The target is VacJ, a protein from Pseudomonadota, and the chain used here may be just one domain of it.

Target sequence: MPSENPCSDGIPFCRNGQSETTDWAIISFLRIPRDSKGKTMYEVNRSVFVLIPLEPFWNWLQTLPGNHLDGLTLEDIQADANSYLVRPCETADEVWDEIEARFEDIFAAELADWCEDEREWPALDADIFNEWFDIQLSTVITDLEHEPLAREAFQPINLN

The site is built from helices and adjoining loops. It combines nonpolar side chains, including Leu64, Leu69, Ile77 and Trp114, with His68 and the acidic Asp76, Asp80, Asp113 and Glu116.

The starting minibinder has 92 residues: SATPAEKIRRALAEAMEAHEDDGGRPAVRVVRIGRHTVRIEVSERDGIRRAVVTVEAPDGRTRSFSLRDRADAPVLVAFVLMLTEQALAALA

Predicted starting complex, target first:
Amino acid sequence: MPSENPCSDGIPFCRNGQSETTDWAIISFLRIPRDSKGKTMYEVNRSVFVLIPLEPFWNWLQTLPGNHLDGLTLEDIQADANSYLVRPCETADEVWDEIEARFEDIFAAELADWCEDEREWPALDADIFNEWFDIQLSTVITDLEHEPLAREAFQPINLN
Amino acid sequence: SATPAEKIRRALAEAMEAHEDDGGRPAVRVVRIGRHTVRIEVSERDGIRRAVVTVEAPDGRTRSFSLRDRADAPVLVAFVLMLTEQALAALA
Repeated sequence: MPSENPCSDGIPFCRNGQSETTDWAIISFLRIPRDSKGKTMYEVNRSVFVLIPLEPFWNWLQTLPGNHLDGLTLEDIQADANSYLVRPCETADEVWDEIEARFEDIFAAELADWCEDEREWPALDADIFNEWFDIQLSTVITDLEHEPLAREAFQPINLN
Repeated sequence: SATPAEKIRRALAEAMEAHEDDGGRPAVRVVRIGRHTVRIEVSERDGIRRAVVTVEAPDGRTRSFSLRDRADAPVLVAFVLMLTEQALAALA
């Protein structure tokens, strides 16, 4: 007959913290499913790529009139590069297909961050895009936050 | 006397600091650059901080741009300075 007072047993009653250590480990293990904020991870219905500017982009920035790049380096621009979400893809090739379908808009968005005068822009050609940027991509995104993703609309080129 | 870039940089920094100090409420700073005004508003929605900059000419023409939150504040400052000076030139 297990006593309803398990602490009276030889193991359950440990005055030197042995019972506390054992109880702590068991309690922590048993409480795993209760924390709605810390335990659940979500997959989202998106794939992602990061558009990393390369030396030709950096050189272009330095040609702009009135630039304020003092104290910045190419590495500074690369360290916080923009991420773009696309439809869920199963392969890297599918992510590349999405990039190729939209590269003019992506390229323009990157250029507009620094200069909205399109006369200063390179031609929005695929060859230039591929030379000016590197791509790092992932087909699967894991969301660690409980709150669903939120979106806010913006127009990267339109000032009005 | 501070340069236009110094005024803009300070106004942006003050708006960002005020936004943080007020618990994420919108914060606005306005500076005069010559006959133009530059309004910088820092606000947050759904955890995303933005800086909205509006340049207004004395004749009422305006240009605005919105910059997304960036982890690297020096890059954000460079964006604001370059785009604001372009807007000032366009509205000259």

It meets the target mainly through its second helix and the preceding loop. All structures and effects on binding here come from computation, with nothing measured at the bench. Each design is made from, and compared with, the best one so far, called the parent sequence.

The first design combines Asp72Gly and Gln86Met. The binder's Asp72 lies in a loop near the like-charged target Asp76, while Gln86, on the second helix, rests against target Cys115 and hydrogen-bonds to the backbone of Trp114 and Glu116. The pair is predicted to be severely damaging, and no reliable bound arrangement emerges. Methionine cannot reproduce the amide's hydrogen bonds, and glycine may loosen the loop, so either could be responsible.

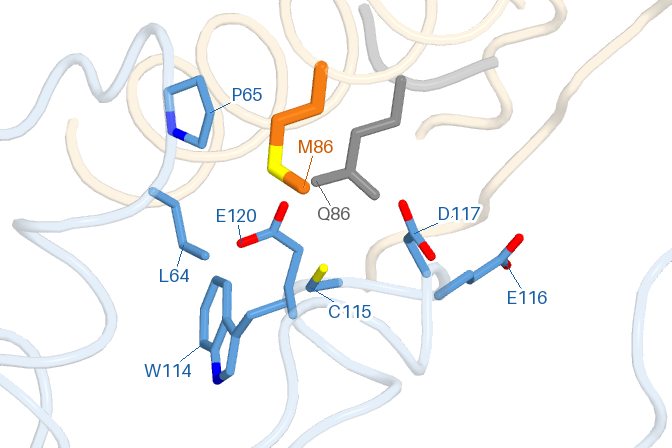
Gln86Met near target Trp114, Cys115 and Glu116, with the old side chain gray, the new one orange and target residues blue. Throughout, dashed lines are the polar contacts of just the one model drawn; the text counts only contacts that most of the models share.

Met82Ser changes a second-helix residue that lies among target Leu64, Asn67, His68 and Trp114. The result is a large predicted loss, with the binder no longer placed confidently. Serine is probably too short and polar to fill the space that methionine's flexible, nonpolar chain occupies.

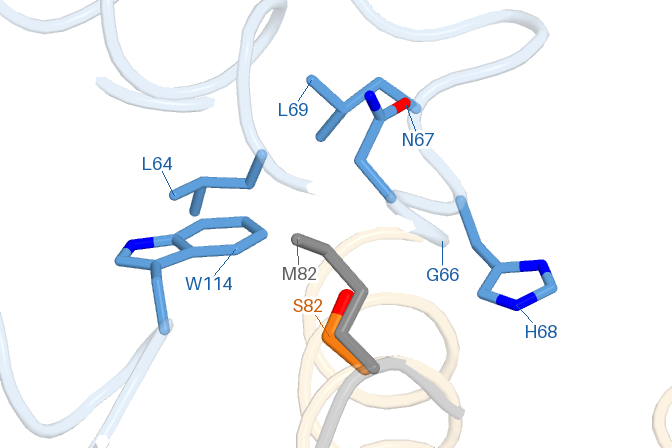
Met82Ser with target Leu64, Asn67, His68 and Trp114.

Next come Arg45His and Leu81Thr. Arg45, on the binder's second strand, only grazes target Glu152, and Leu81, on the second helix, leans on target His68. Together they are predicted to be very damaging, leaving the binding geometry uncertain. Threonine offers less nonpolar surface and suits a helix less well, which makes it a plausible cause, though its effect is not isolated.

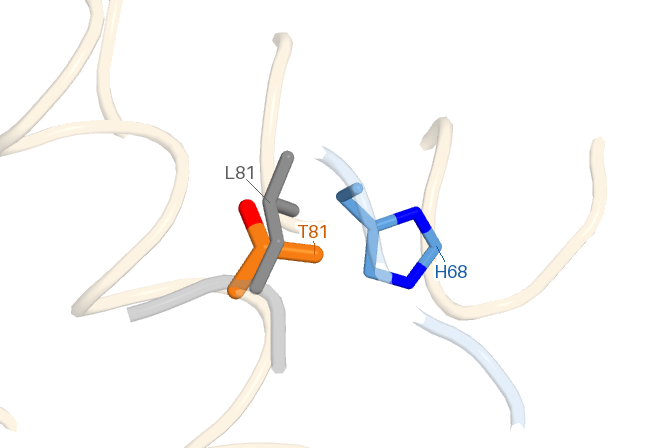
Leu81Thr beside target His68.

Arg70Val replaces a binder loop residue that hydrogen-bonds to target Asn82 and the backbone of Asp80. A large predicted loss follows, and the model finds no convincing complex. Valine's side chain cannot donate hydrogen bonds, so the loop presumably loses its tether.

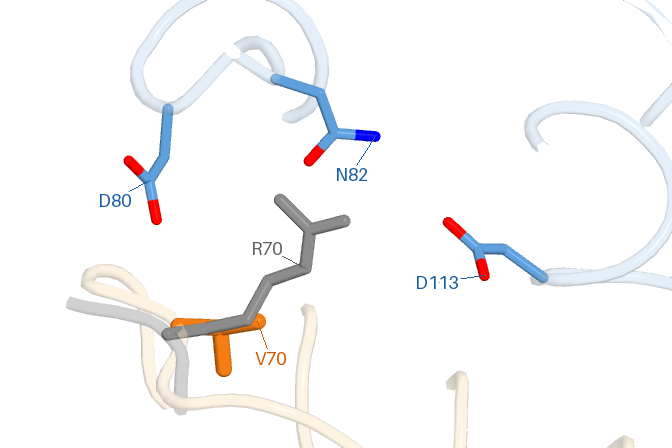
Arg70Val with target Asp80, Asn82 and Asp113.

On the binder's fourth strand, Arg68Tyr alters a residue with no persistent target contact. It is predicted to be strongly damaging, again without a dependable pose. The contacts do not explain this, although removing a positive charge near an acidic surface might matter.

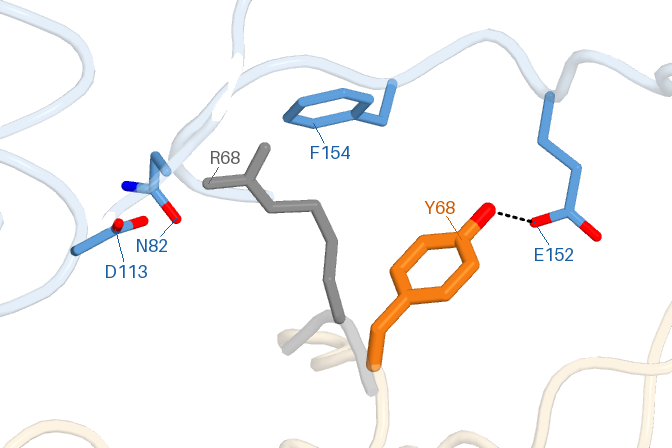
Arg68Tyr with target Asn82, Asp113, Glu152 and Phe154.

Phe79Trp enlarges a ring on the second helix that sits against target Asp113 and Trp114. The substitution is predicted to be tolerated, with essentially no change, and the starting binder remains the parent sequence. Tryptophan keeps both partners, while binder Leu83 loses its contact with target Glu116. Extra aromatic surface seems to add little here.

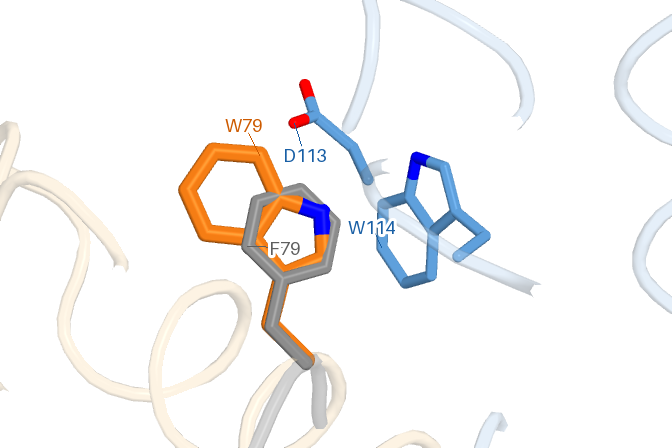
Phe79Trp beside target Asp113 and Trp114.

Leu67Lys puts a charge on the fourth strand, where the leucine has no lasting contact with the target. This is predicted to be advantageous, and the design becomes the parent sequence. Lys67 lies against target Asp113, forming a salt bridge with its side chain and a hydrogen bond to its backbone, and binder Arg70 settles against target Asp80. Pairing the acid with a long, positive side chain apparently outweighs the contacts that binder Asp46, Ala71 and Leu83 give up.

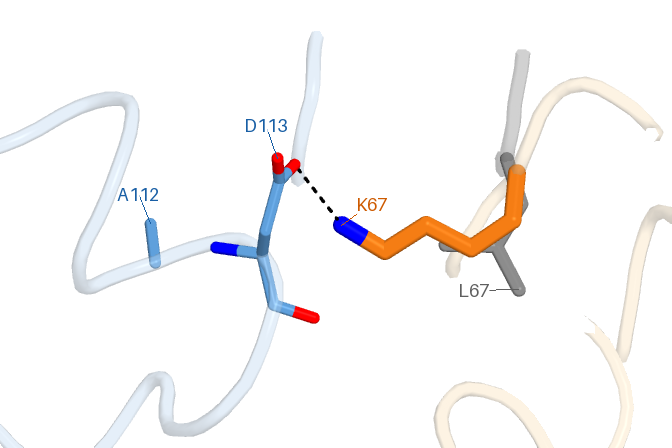
Leu67Lys with target Ala112 and Asp113.

Arg63Gly is then paired with Glu85Asp. Arg63, on the fourth strand, brushes target Asn160, and Glu85, on the second helix, both touches and hydrogen-bonds to target His68. The prediction is neutral, so neither is kept. Asp85 preserves both interactions, suggesting that a shorter acid can serve. Gly63 makes only faint contact, and binder Arg61 and Thr62 engage target Asn160, while binder Arg70 and Leu83 lose some packing.

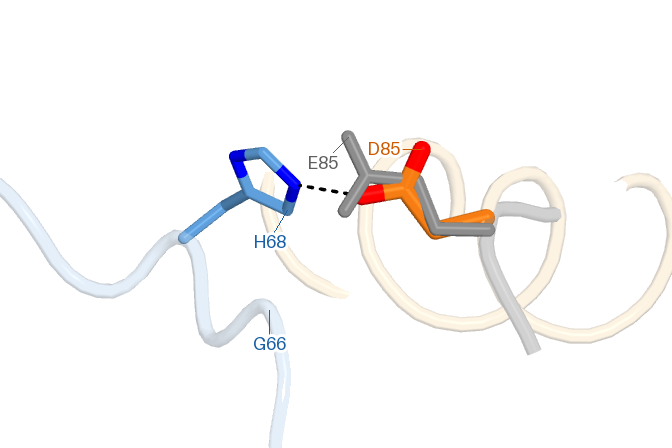
Glu85Asp with target Gly66 and His68.

Ser64Tyr and Lys67Asp both fall on the fourth strand, where the serine skims target Asn158 and Asn160 and the lysine holds target Asp113. The predicted loss is large. Tyr64 makes only glancing contacts, and Asp67 has no stable partner, although binder Val75 gains packing on target Asp76 and Ile77. Replacing a salt bridge with like charges is the likeliest cause, but the tyrosine may contribute.

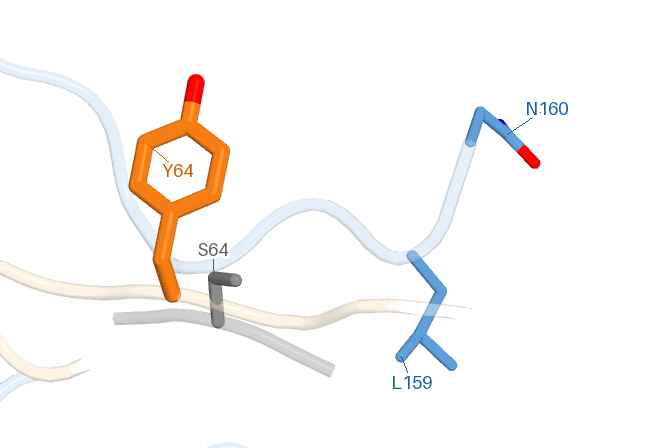
Ser64Tyr with target Leu159 and Asn160.

Another design joins Arg68Ile to Arg70Lys. Binder Arg68 has no regular target partner, whereas Arg70 now packs and forms a salt bridge with target Asp80, besides hydrogen-bonding to its backbone and to Asn82. The combination is predicted to be damaging. Lys70 keeps the hydrogen bonds but loses the packing and salt bridge, and Ile68 remains unengaged. Arginine's broad guanidinium group may serve several partners better than lysine's amine, though position 68 has already been sensitive on its own.

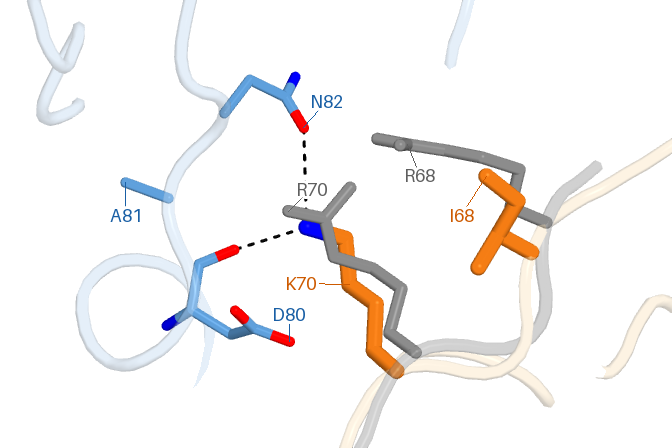
Arg70Lys and Arg68Ile with target Asp80, Ala81 and Asn82.

Phe65His changes a fourth-strand ring that just reaches target Glu116. Here the outcome is a predicted loss. Histidine touches Glu116 just as lightly, and binder Val75 picks up target Ile77, but binder Lys67 loses its packing and backbone hydrogen bond with target Asp113. The phenylalanine may help position the nearby lysine.

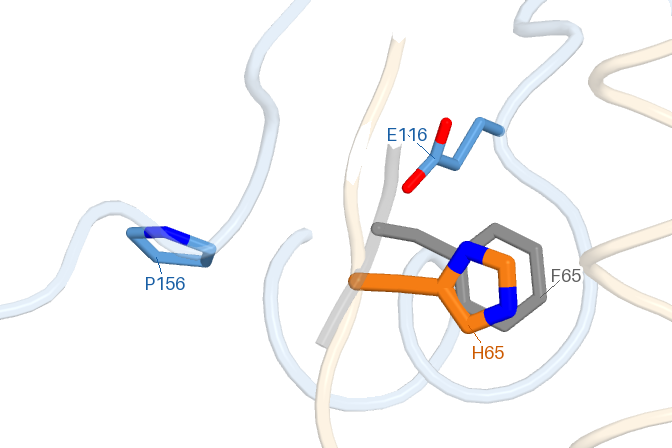
Phe65His with target Glu116 and Pro156.

In the binder's first helix, Ala5Asn lengthens a residue in marginal contact with target His68. It is predicted to be tolerated without benefit, and is not carried forward. Asn5 hydrogen-bonds to His68, but binder Glu85 stops packing against that histidine, as does Arg70 against target Asp80. These changes may simply cancel.

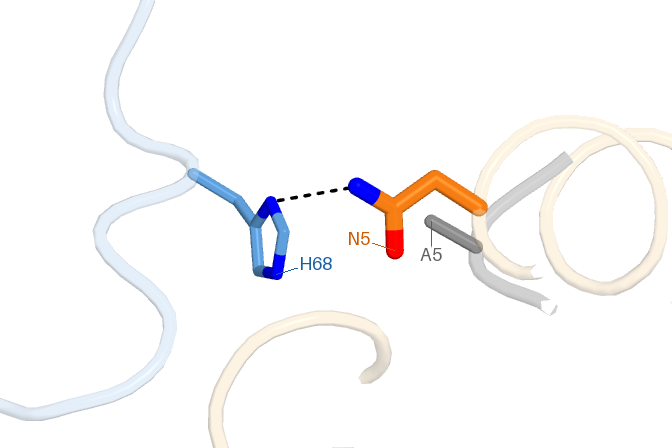
Ala5Asn beside target His68.

Phe65Met comes together with Ala78Trp. Binder Phe65 lightly contacts target Glu116, and Ala78, on the second helix, is just within reach of target His68, Leu69, Leu72 and Trp114. This design is predicted to be highly damaging and cannot be placed with confidence. Tryptophan probably overfills the space around the alanine, though losing Phe65 could add to the cost.

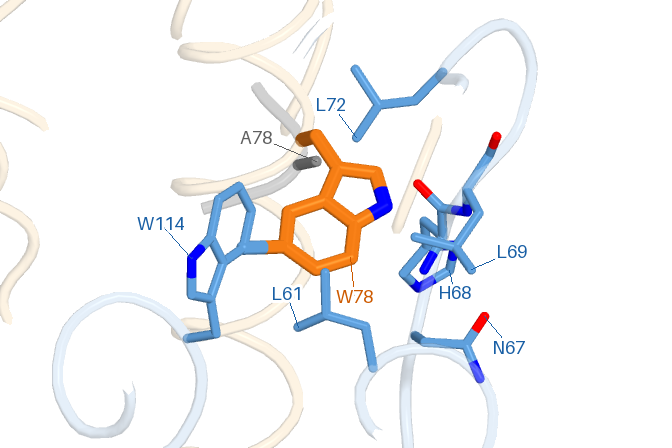
Ala78Trp with target His68, Leu69, Leu72 and Trp114.

The next substitutions are Ala73Asn, at a binder loop position without sustained target contact, and Phe79Lys, at the ring lying against target Asp113 and Trp114. They bring a large predicted gain, and both join Lys67 in the parent sequence. Lys79 retains the packing and adds a salt bridge to Asp113, while Asn73 grazes target Asp80. Binder Val75 gains target Asp76 and Ile77, and binder Asp46 regains target Ala150, although Lys67 and Arg70 each shed a hydrogen bond. Lysine plausibly suits position 79 because its aliphatic stem can pack while its tip meets the acid, but the credit cannot be divided between the substitutions.

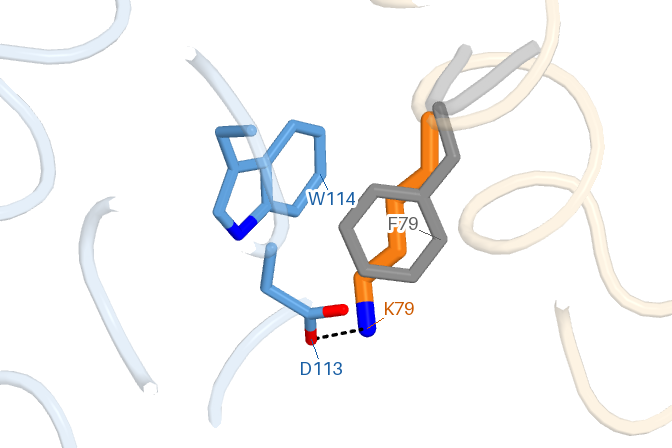
Phe79Lys beside target Asp113 and Trp114.

Met16Arg changes a first-helix residue that makes no consistent contact with the target. The substitution is predicted to be advantageous and enters the parent sequence. Arg16 has no steady partner either. Elsewhere, binder Lys67 recovers its hydrogen bond to the target Asp113 backbone and Asn73 gains one to target Asp80, while binder Arg50 loses its salt bridge with target Glu152. Any benefit appears indirect, perhaps through longer-range attraction to the acidic target.

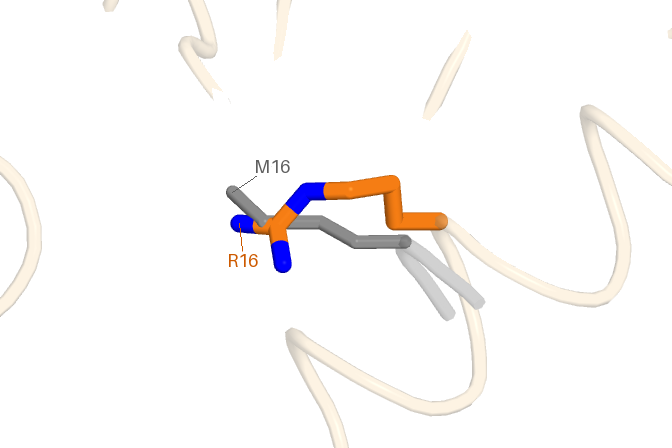
Met16Arg, with no target residue near enough to be drawn.

Lys67Ala and Leu83Val shorten the strand lysine paired with target Asp113 and a second-helix leucine resting on target Trp114 and Cys115. The result is a predicted loss, so the parent sequence stands. Ala67 no longer engages the target, and Val83 keeps Trp114 but loses Cys115, while binder Gln86 gains contact with target Pro65. The missing salt bridge would fit the other results at position 67, though the smaller valine may share the blame.

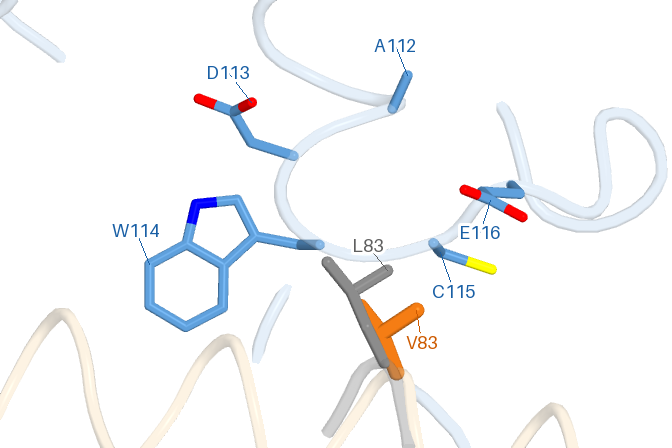
Leu83Val with target Asp113, Trp114, Cys115 and Glu116.

The best design overall carries Met16Arg, Leu67Lys, Ala73Asn and Phe79Lys. It represents a large predicted gain over the start, and its interface is modelled with confidence.

Final sequence: SATPAEKIRRALAEAREAHEDDGGRPAVRVVRIGRHTVRIEVSERDGIRRAVVTVEAPDGRTRSFSKRDRADNPVLVAKVLMLTEQALAALA

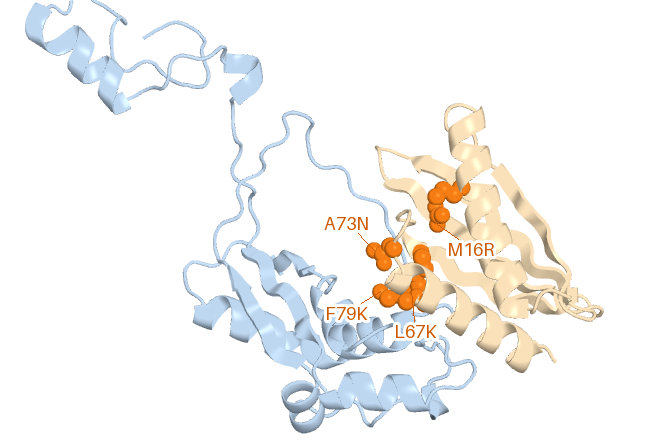
The whole final complex, with the target pale blue, the binder pale orange and side chains that differ from the start as orange spheres.

For this target, the predictions favor a closely packed helix flanked by positive side chains. At its center, binder position 82 wants a long nonpolar residue such as methionine against target Leu64, His68, Leu69 and Trp114. Binder Pro74, Val75, Leu81 and Leu83 extend the packing, Gln86 hydrogen-bonds to the target Trp114 backbone, and either acid at position 85 can engage target His68.

Around this core, the favored designs meet target Asp113 with lysines at binder positions 67 and 79, and target Asp80 with Arg70 and Asn73. Lys67 has support on its own, whereas Lys79 and Asn73 are supported only as a pair. The predictions also favor binder Arg16, Arg68 and Phe65 despite little or no direct contact. They argue against a small polar residue at 82 or a short nonpolar one at 70. Paired substitutions suggest, less certainly, avoiding an acid or alanine at 67, bulk at 78, shorter side chains at 81 and 83, and loss of the amide at 86.